How can an antibody cover exposed hydrophobic side chains without stranding the acidic groups beside them? That is the problem posed by a patch, made mostly of loops, on an acyl-CoA thioesterase from Halobacteria. All structures and binding effects described here come from computation, not measurement.

Target: MSDYSFTHDVEVRYHDLDPMGHVNNAVYASYFEQARIAYFEEVLDVPVDEIESVLANLEIDFRRPVEMDHDVTVALRVPELGETSIPMEYEVRADGAVAATGETVQVAVDGETKSSRPIPDSWREQIRTFEGL

Starting antibody Fv: VH: QVQLQESGPGLVAPSQSLSITCTVSGFSRKFYIDNWVRQPPGKGLEWLGMIWSDGSIYYNSALKSRLSISKDNSKSQVFLKMNSLHTDDTARYYCARMASAQKHYWGQGTTLTVSS VL: DIVLTQSPASLSASVGETVTITCRASGNADDYLAWYQQKQGKSPQLLVYYASDLADGVPSRFSGSGSGTQYSLKINSLQPEDFGSYYCQHLDYYSWTFGGGTKLEIK

Predicted structure:
Amino acid sequence: MSDYSFTHDVEVRYHDLDPMGHVNNAVYASYFEQARIAYFEEVLDVPVDEIESVLANLEIDFRRPVEMDHDVTVALRVPELGETSIPMEYEVRADGAVAATGETVQVAVDGETKSSRPIPDSWREQIRTFEGL
Amino acid sequence: QVQLQESGPGLVAPSQSLSITCTVSGFSRKFYIDNWVRQPPGKGLEWLGMIWSDGSIYYNSALKSRLSISKDNSKSQVFLKMNSLHTDDTARYYCARMASAQKHYWGQGTTLTVSS
Amino acid sequence: DIVLTQSPASLSASVGETVTITCRASGNADDYLAWYQQKQGKSPQLLVYYASDLADGVPSRFSGSGSGTQYSLKINSLQPEDFGSYYCQHLDYYSWTFGGGTKLEIK
Repeated sequence: MSDYSFTHDVEVRYHDLDPMGHVNNAVYASYFEQARIAYFEEVLDVPVDEIESVLANLEIDFRRPVEMDHDVTVALRVPELGETSIPMEYEVRADGAVAATGETVQVAVDGETKSSRPIPDSWREQIRTFEGL
Repeated sequence: QVQLQESGPGLVAPSQSLSITCTVSGFSRKFYIDNWVRQPPGKGLEWLGMIWSDGSIYYNSALKSRLSISKDNSKSQVFLKMNSLHTDDTARYYCARMASAQKHYWGQGTTLTVSS
Repeated sequence: DIVLTQSPASLSASVGETVTITCRASGNADDYLAWYQQKQGKSPQLLVYYASDLADGVPSRFSGSGSGTQYSLKINSLQPEDFGSYYCQHLDYYSWTFGGGTKLEIK
């Protein structure tokens, strides 16, 4: 298995499925987002409405189909920190097996100007502590 | 092993109603879509309708006014009702369950003959 | 509702030949297309799903291809057990649609 310290359980809903009963490829991005929101809340103590960042990049690699009957979890880690950017890595697991992997880059922004800004010192400290950076 | 078995009346007179039961055994998944499909002698497959595991029901629009699909989860049964039978309704009737893109299960079918 | 036009309606071939069956959709099927084999007196059995993915246990001499409105099933090096009828199928959230079928017979 992987060396991820953070996992988040995801409920597969009927609306997530394609006509053949597999999770739509586009839905995996929302599973990443669920895990990311949970990471901010649980690791950084930042409520969802106070997360001032934008998604700058998204990559997904599909390995196995995900079905409604699977127990689905998303593992998330932050492997490094930039000055303004927070790269994140993901594993979507179905019954413990890796079904998809992914990467995102979040960029910290000023809530008023929407310009990029340095990662807040509190976020940086909490991420470094949790991820062992 | 998943098994689907259709049971029905075999022979029915025109203008009467049909009831067919599909009994499912060996199935333990929560997501599935059950479908009814018929095949007249020597002809192709015709989809009649479906019921999703959440209870949503959809019908072939050409036959909708005569069809009713329902299920009884406690008995693992799915039902097809068809009213106002014609001789053209003579066919082998199948139930089929789709659990995923690659997991499709079909019954052996039951023959309905509509004849006076 | 998408209409599937399957061709040819019947086909004669010898063991060892390669055959192709086509299925044209009246609108974009979004690769939600399957192929079934039905031997005489038997229930249909899934061969291909998502237009090109082989179902478990299906020999590699079968292959599906296509996208949009044009789809094909190819059978390389026909075996005696391959003779029978073949159907394409479109799967939508609210309906299934079958092609008219192709009967593959021994020449």

H: and L: mark the binder's heavy and light chains, each numbered sequentially, and target residues have no prefix. Each candidate is made from, and compared with, the working design, the best so far.

Problem. H:S53 hydrogen-bonds to Y14 and H:S56 stays off the target, while L:Y93 bonds to the L17 backbone and rests against D18 and P19. Is H:S53G/H:S56N/L:Y93I likely to harm binding?

Solution. No, it is predicted to help, and becomes the working design. Both hydrogen bonds go, but L:I93 still covers P19. The backbones of H:K30 and H:Y32 now bond to Y14, and L:Y32 bonds to D18. These gains may outweigh the losses, though no single substitution can be credited.

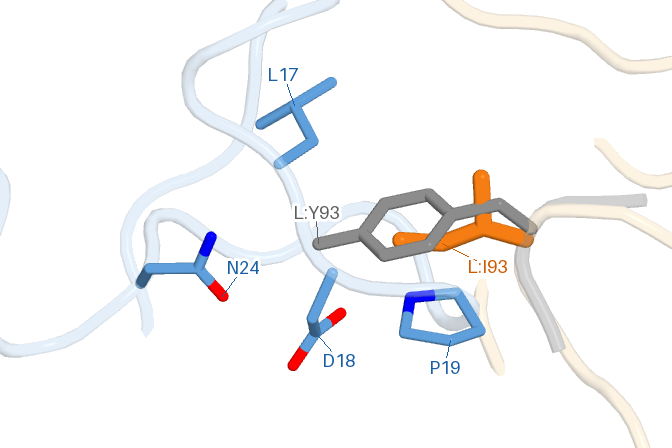
L:Y93I near L17, D18 and P19, with the old side chain gray, the new one orange and target residues blue. The close-ups each come from a single predicted structure, whose polar contacts are dashed; the text follows the consensus of the predictions, so the two can differ.

Problem. Neither L:S52 in CDR-L2 nor L:Y94 in CDR-L3 holds a contact with the target. Is the L:S52D/L:Y94D variant a worse binder?

Solution. No, it is predicted to be better, and both substitutions are kept. Neither aspartate engages the target, so the contacts do not explain the gain.

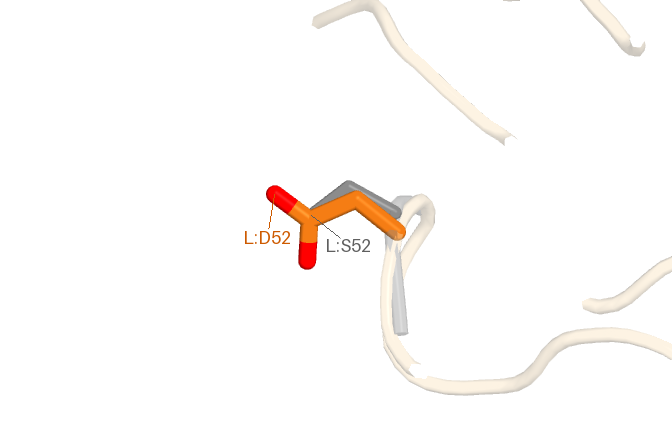
L:S52D, with no target residue close enough to draw.

Problem. H:I33 in CDR-H1 only grazes P19. Does H:I33K weaken binding?

Solution. Yes, the prediction is that it does. The lysine finds no partner, and H:K30 loses M68, although H:W52 and H:G53 gain contacts. An unpaired charge may be costly here.

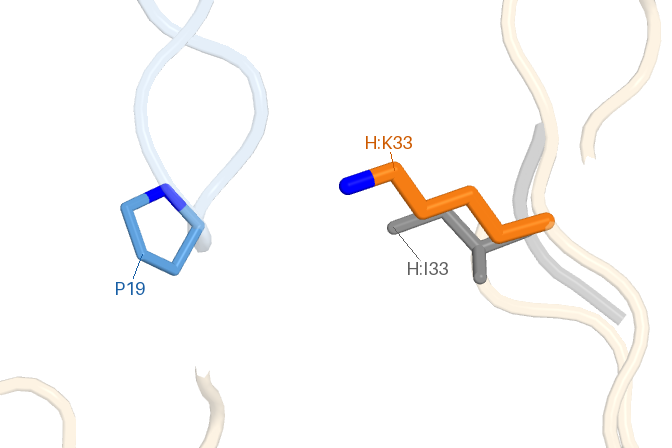
H:I33K near P19.

Problem. H:F31 in CDR-H1 nestles among Y14, L17, G21 and M68, its backbone bonding to D69. How does H:F31S alter recognition of the target?

Solution. Predicted recognition worsens greatly, and the complex can no longer be modelled reliably. Serine is probably too small and polar to replace a ring that bridges both segments of the site.

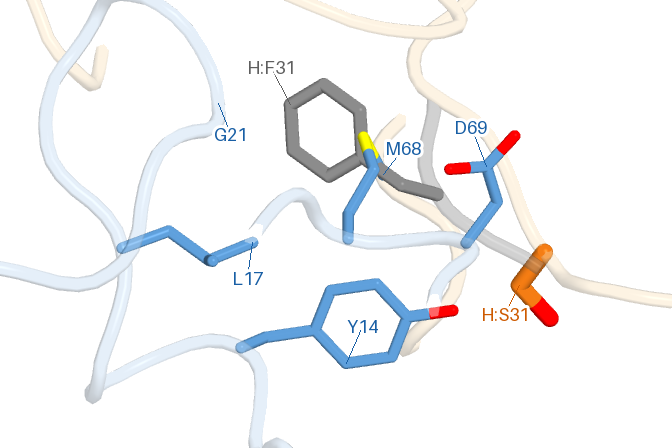
H:F31S amid Y14, L17, G21, M68 and D69.

Problem. H:Y32 bonds to Y14 through its backbone, while L:Y32 covers D18, P19 and M20 and hydrogen-bonds to D18. Is complex formation favoured or disfavoured by H:Y32W/L:Y32L?

Solution. It is predicted to be disfavoured. H:W32 retains the backbone bond, but L:L32 reaches only P19 and M20, and H:K30 loses M68. Leucine has no hydroxyl to offer D18, a plausible cause, though the tryptophan may contribute.

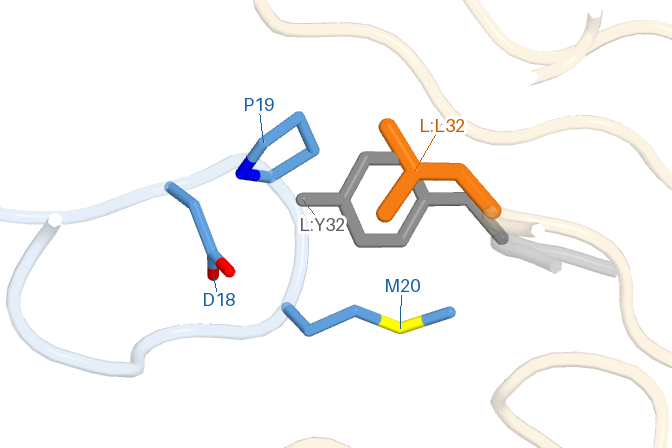
L:Y32L beside D18, P19 and M20.

Problem. H:D54 in CDR-H2 lies against Y14. Is H:D54Y likely to harm binding?

Solution. Yes, the predicted harm is large. Tyrosine still touches Y14, so the contacts offer no explanation. Aspartate often stabilises turns and may be shaping this loop.

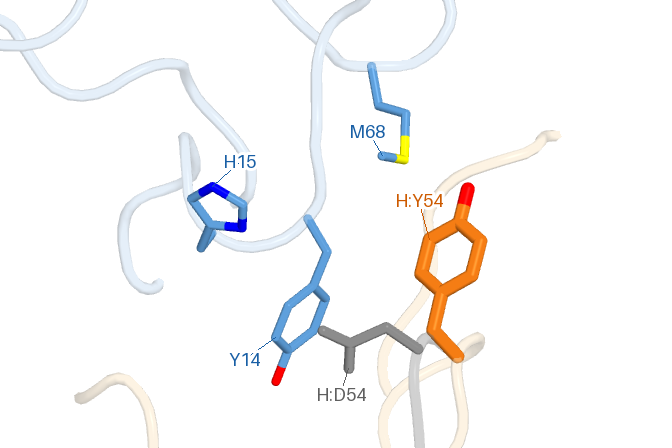
H:D54Y near Y14, H15 and M68.

Problem. H:D54 touches Y14, and H:N56 just brushes H15. Is the H:D54T/H:N56E variant a worse binder?

Solution. Yes, it is predicted to be far worse. Threonine stays against Y14, but glutamate finds no partner. H:Y32 loses its bond to Y14, H:K30 loses M68 and L:I93 loses D18. With both bulky and small replacements faring badly, aspartate itself may matter, although H:N56E could share the blame.

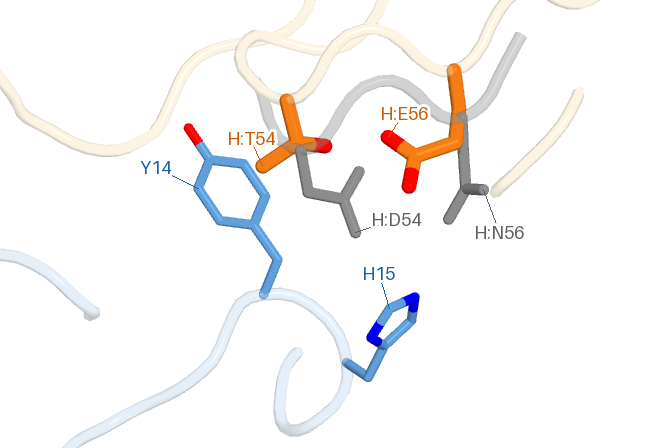
H:D54T/H:N56E near Y14 and H15.

Problem. L:L91 in CDR-L3 sits against M20. Does L:L91D weaken binding?

Solution. Yes, weaker binding is expected. Aspartate still meets M20, but the backbone bond between H:A101 and M20 disappears. A carboxylate is probably a poor neighbour for nonpolar methionine.

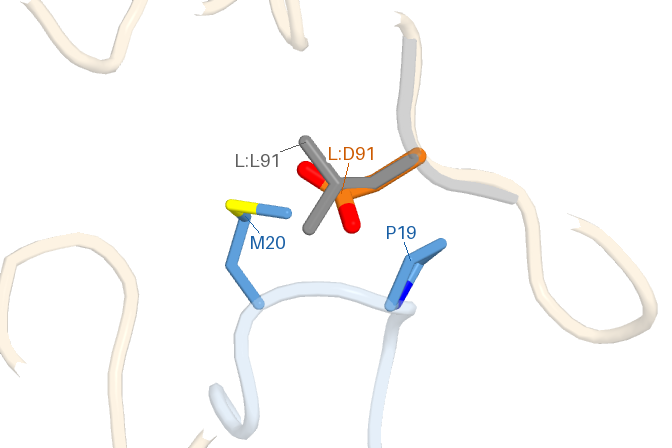
L:L91D beside P19 and M20.

Problem. H:G53 skims Y14, and L:I93 now leans on both D18 and P19. How does H:G53S/L:I93F alter recognition?

Solution. Predicted recognition is about unchanged, so the working design stays. Phenylalanine keeps the isoleucine's contacts. H:S53 and the H:D54 backbone bond to Y14, replacing the bonds from H:K30 and H:Y32. This looks like an even trade between two ways of holding Y14.

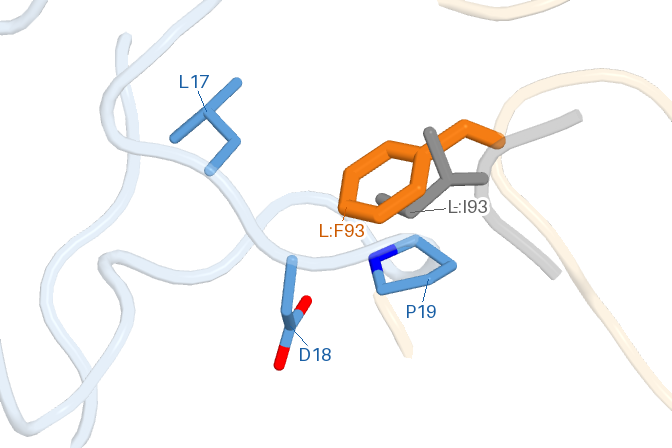
L:I93F near L17, D18 and P19.

Problem. L:W96 in CDR-L3 makes no lasting contact with the target. Is complex formation favoured or disfavoured by L:W96R?

Solution. It is predicted to be favoured, and the arginine joins the working design. It hydrogen-bonds to the P19 backbone, while H:A101 gives up its backbone bond to M20. Arginine's length and hydrogen-bond donors probably let it satisfy a carbonyl that tryptophan misses.

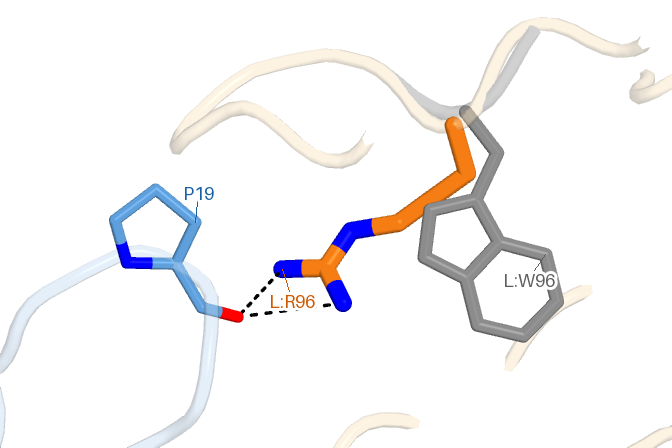
L:W96R beside P19.

Problem. H:R29 forms salt bridges with E67 and D69, while H:F31 spans Y14, L17, G21 and M68. Is H:R29G/H:F31P likely to harm binding?

Solution. Yes, harm is predicted. Glycine makes no contact, proline retains only Y14 and M68, and H:K30 loses its backbone bonds. New salt bridges, from H:K30 to D71 and H:K103 to D69, apparently cannot compensate.

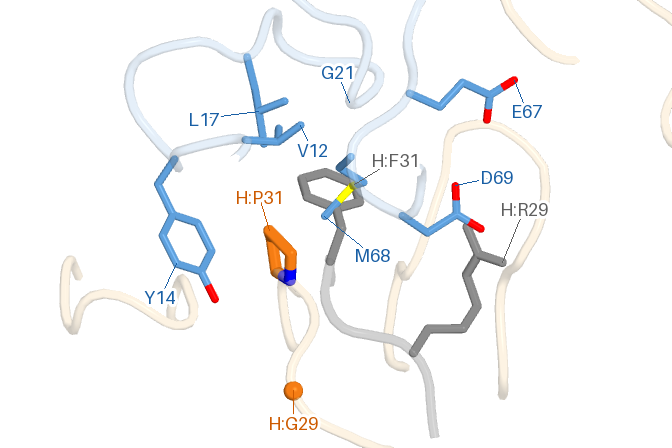
H:R29G/H:F31P near Y14, L17, G21, E67, M68 and D69.

Problem. L:Y50 touches M20, L:I93 touches D18 and P19, and L:R96 bonds to the P19 backbone. Is the L:Y50Q/L:I93Q/L:R96N variant a worse binder?

Solution. Yes, it is predicted to be worse. L:Q50 only grazes H22, L:Q93 keeps just P19, and L:N96 falls out of contact. H:M98 also leaves M20. Thinner cover of M20 and the missing P19 bond could both be responsible.

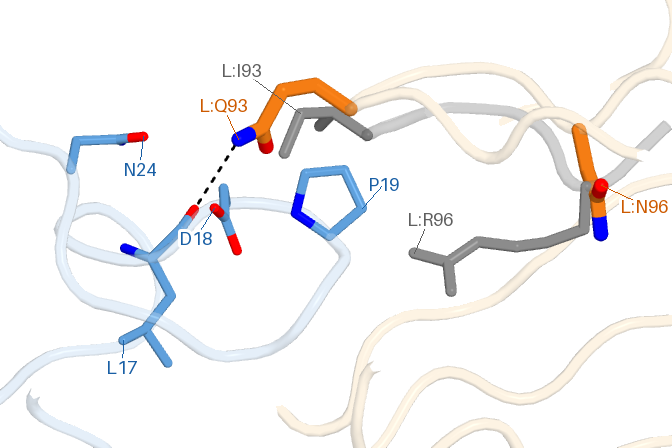
L:I93Q/L:R96N near L17, D18 and P19.

Problem. Framework residue L:Y49 rests against M20, while L:L91 now only brushes P19 and M20. Does L:Y49F/L:L91Y weaken binding?

Solution. Yes, according to the prediction. L:F49 keeps M20 and L:Y91 presses against P19 and M20, but L:Y32 loses both D18 and M20. The added ring may crowd out a useful neighbour, though the two substitutions cannot be separated.

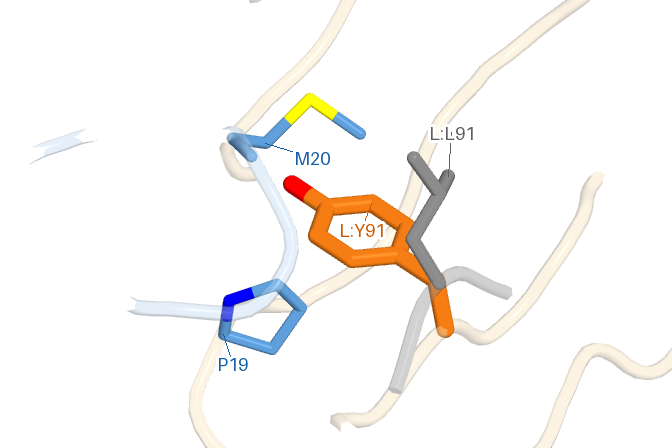
L:L91Y beside P19 and M20.

Problem. H:R29 pairs with E67 and D69, and H:F31 sits among Y14, L17, G21 and M68. How does H:R29N/H:F31N alter recognition?

Solution. Predicted recognition worsens sharply. H:N29 touches D69 without a salt bridge. H:N31 bonds to the backbones of V12 and M68 but abandons L17 and G21, and H:K30 loses its backbone bonds. New polar contacts seem a poor substitute for the ring and the charge.

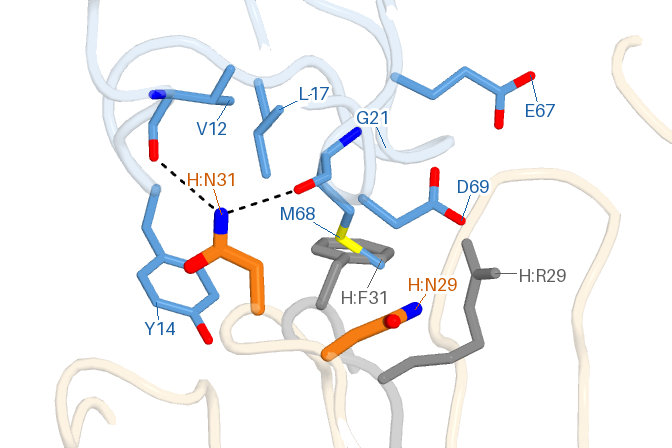
H:R29N/H:F31N near V12, Y14, L17, G21, E67, M68 and D69.

Problem. L:D52 stays off the target, and L:R96 bonds to the P19 backbone. Is complex formation favoured or disfavoured by L:D52S/L:R96W?

Solution. It is predicted to be disfavoured. Neither restored residue engages the target, and L:Y49 loses M20. This fits the earlier gain from arginine alone but leaves the role of L:D52 unresolved.

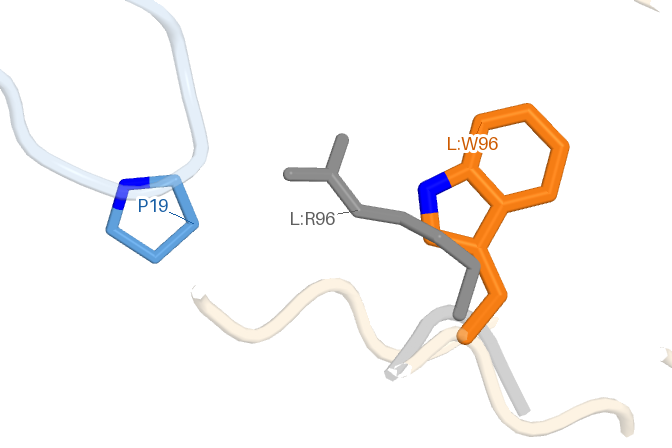
L:R96W beside P19.

Problem. L:R96 donates a hydrogen bond to the P19 backbone. Is L:R96K likely to harm binding?

Solution. Yes, it is predicted to be harmful. Lysine only skims P19 and H:K30 loses M68, although H:A101 regains its backbone bond to M20. Positive charge alone seems insufficient, suggesting that arginine's reach and geometry matter.

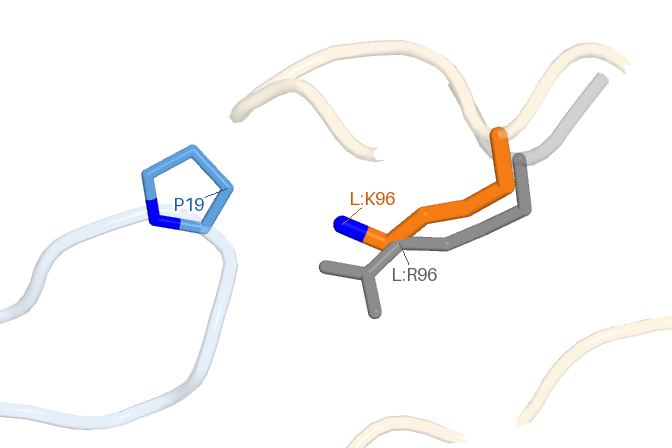
L:R96K beside P19.

The best design overall carries H:S53G/H:S56N/L:S52D/L:Y93I/L:Y94D/L:W96R. It is predicted to bind far better than the starting antibody, with a confidently modelled interface.

Final design: VH: QVQLQESGPGLVAPSQSLSITCTVSGFSRKFYIDNWVRQPPGKGLEWLGMIWGDGNIYYNSALKSRLSISKDNSKSQVFLKMNSLHTDDTARYYCARMASAQKHYWGQGTTLTVSS VL: DIVLTQSPASLSASVGETVTITCRASGNADDYLAWYQQKQGKSPQLLVYYADDLADGVPSRFSGSGSGTQYSLKINSLQPEDFGSYYCQHLDIDSRTFGGGTKLEIK

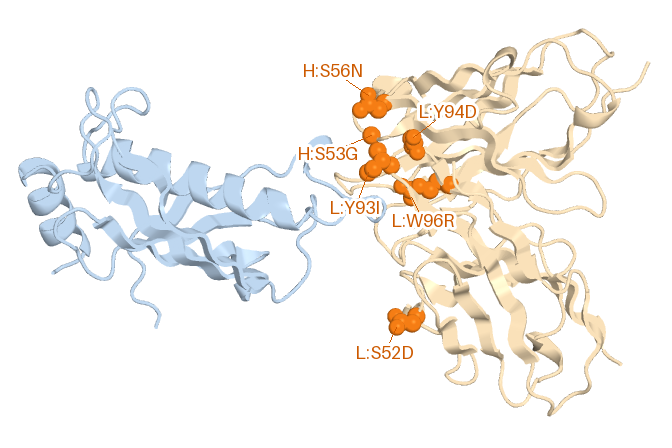
The final complex, with the target pale blue, the binder pale orange and side chains that differ from the start as orange spheres.

What does this target want? On the heavy chain, the predictions favour an aromatic ring at H:F31 to span Y14, L17, G21 and M68. They favour keeping H:D54 beside Y14 and probably H:R29 against E67 and D69, though that arginine is never changed alone. Y14 also takes hydrogen bonds, apparently equally well from the CDR-H1 backbone or from CDR-H2.

Around D18, P19 and M20, the predictions favour nonpolar cover with well-placed donors: tyrosine at L:Y32 for D18, and arginine at L:R96 for the P19 backbone. H:M98, H:A101, L:Y49 and L:Y50 surround M20, a modest hydrophobic side chain suits L:L91, and phenylalanine appears able to stand in for L:I93.

The predictions argue against small or polar replacements for H:F31, charge or extra bulk at L:L91, and lysine at H:I33 or L:R96. Even on this acidic surface, a positive charge seems to help only where it reaches a partner.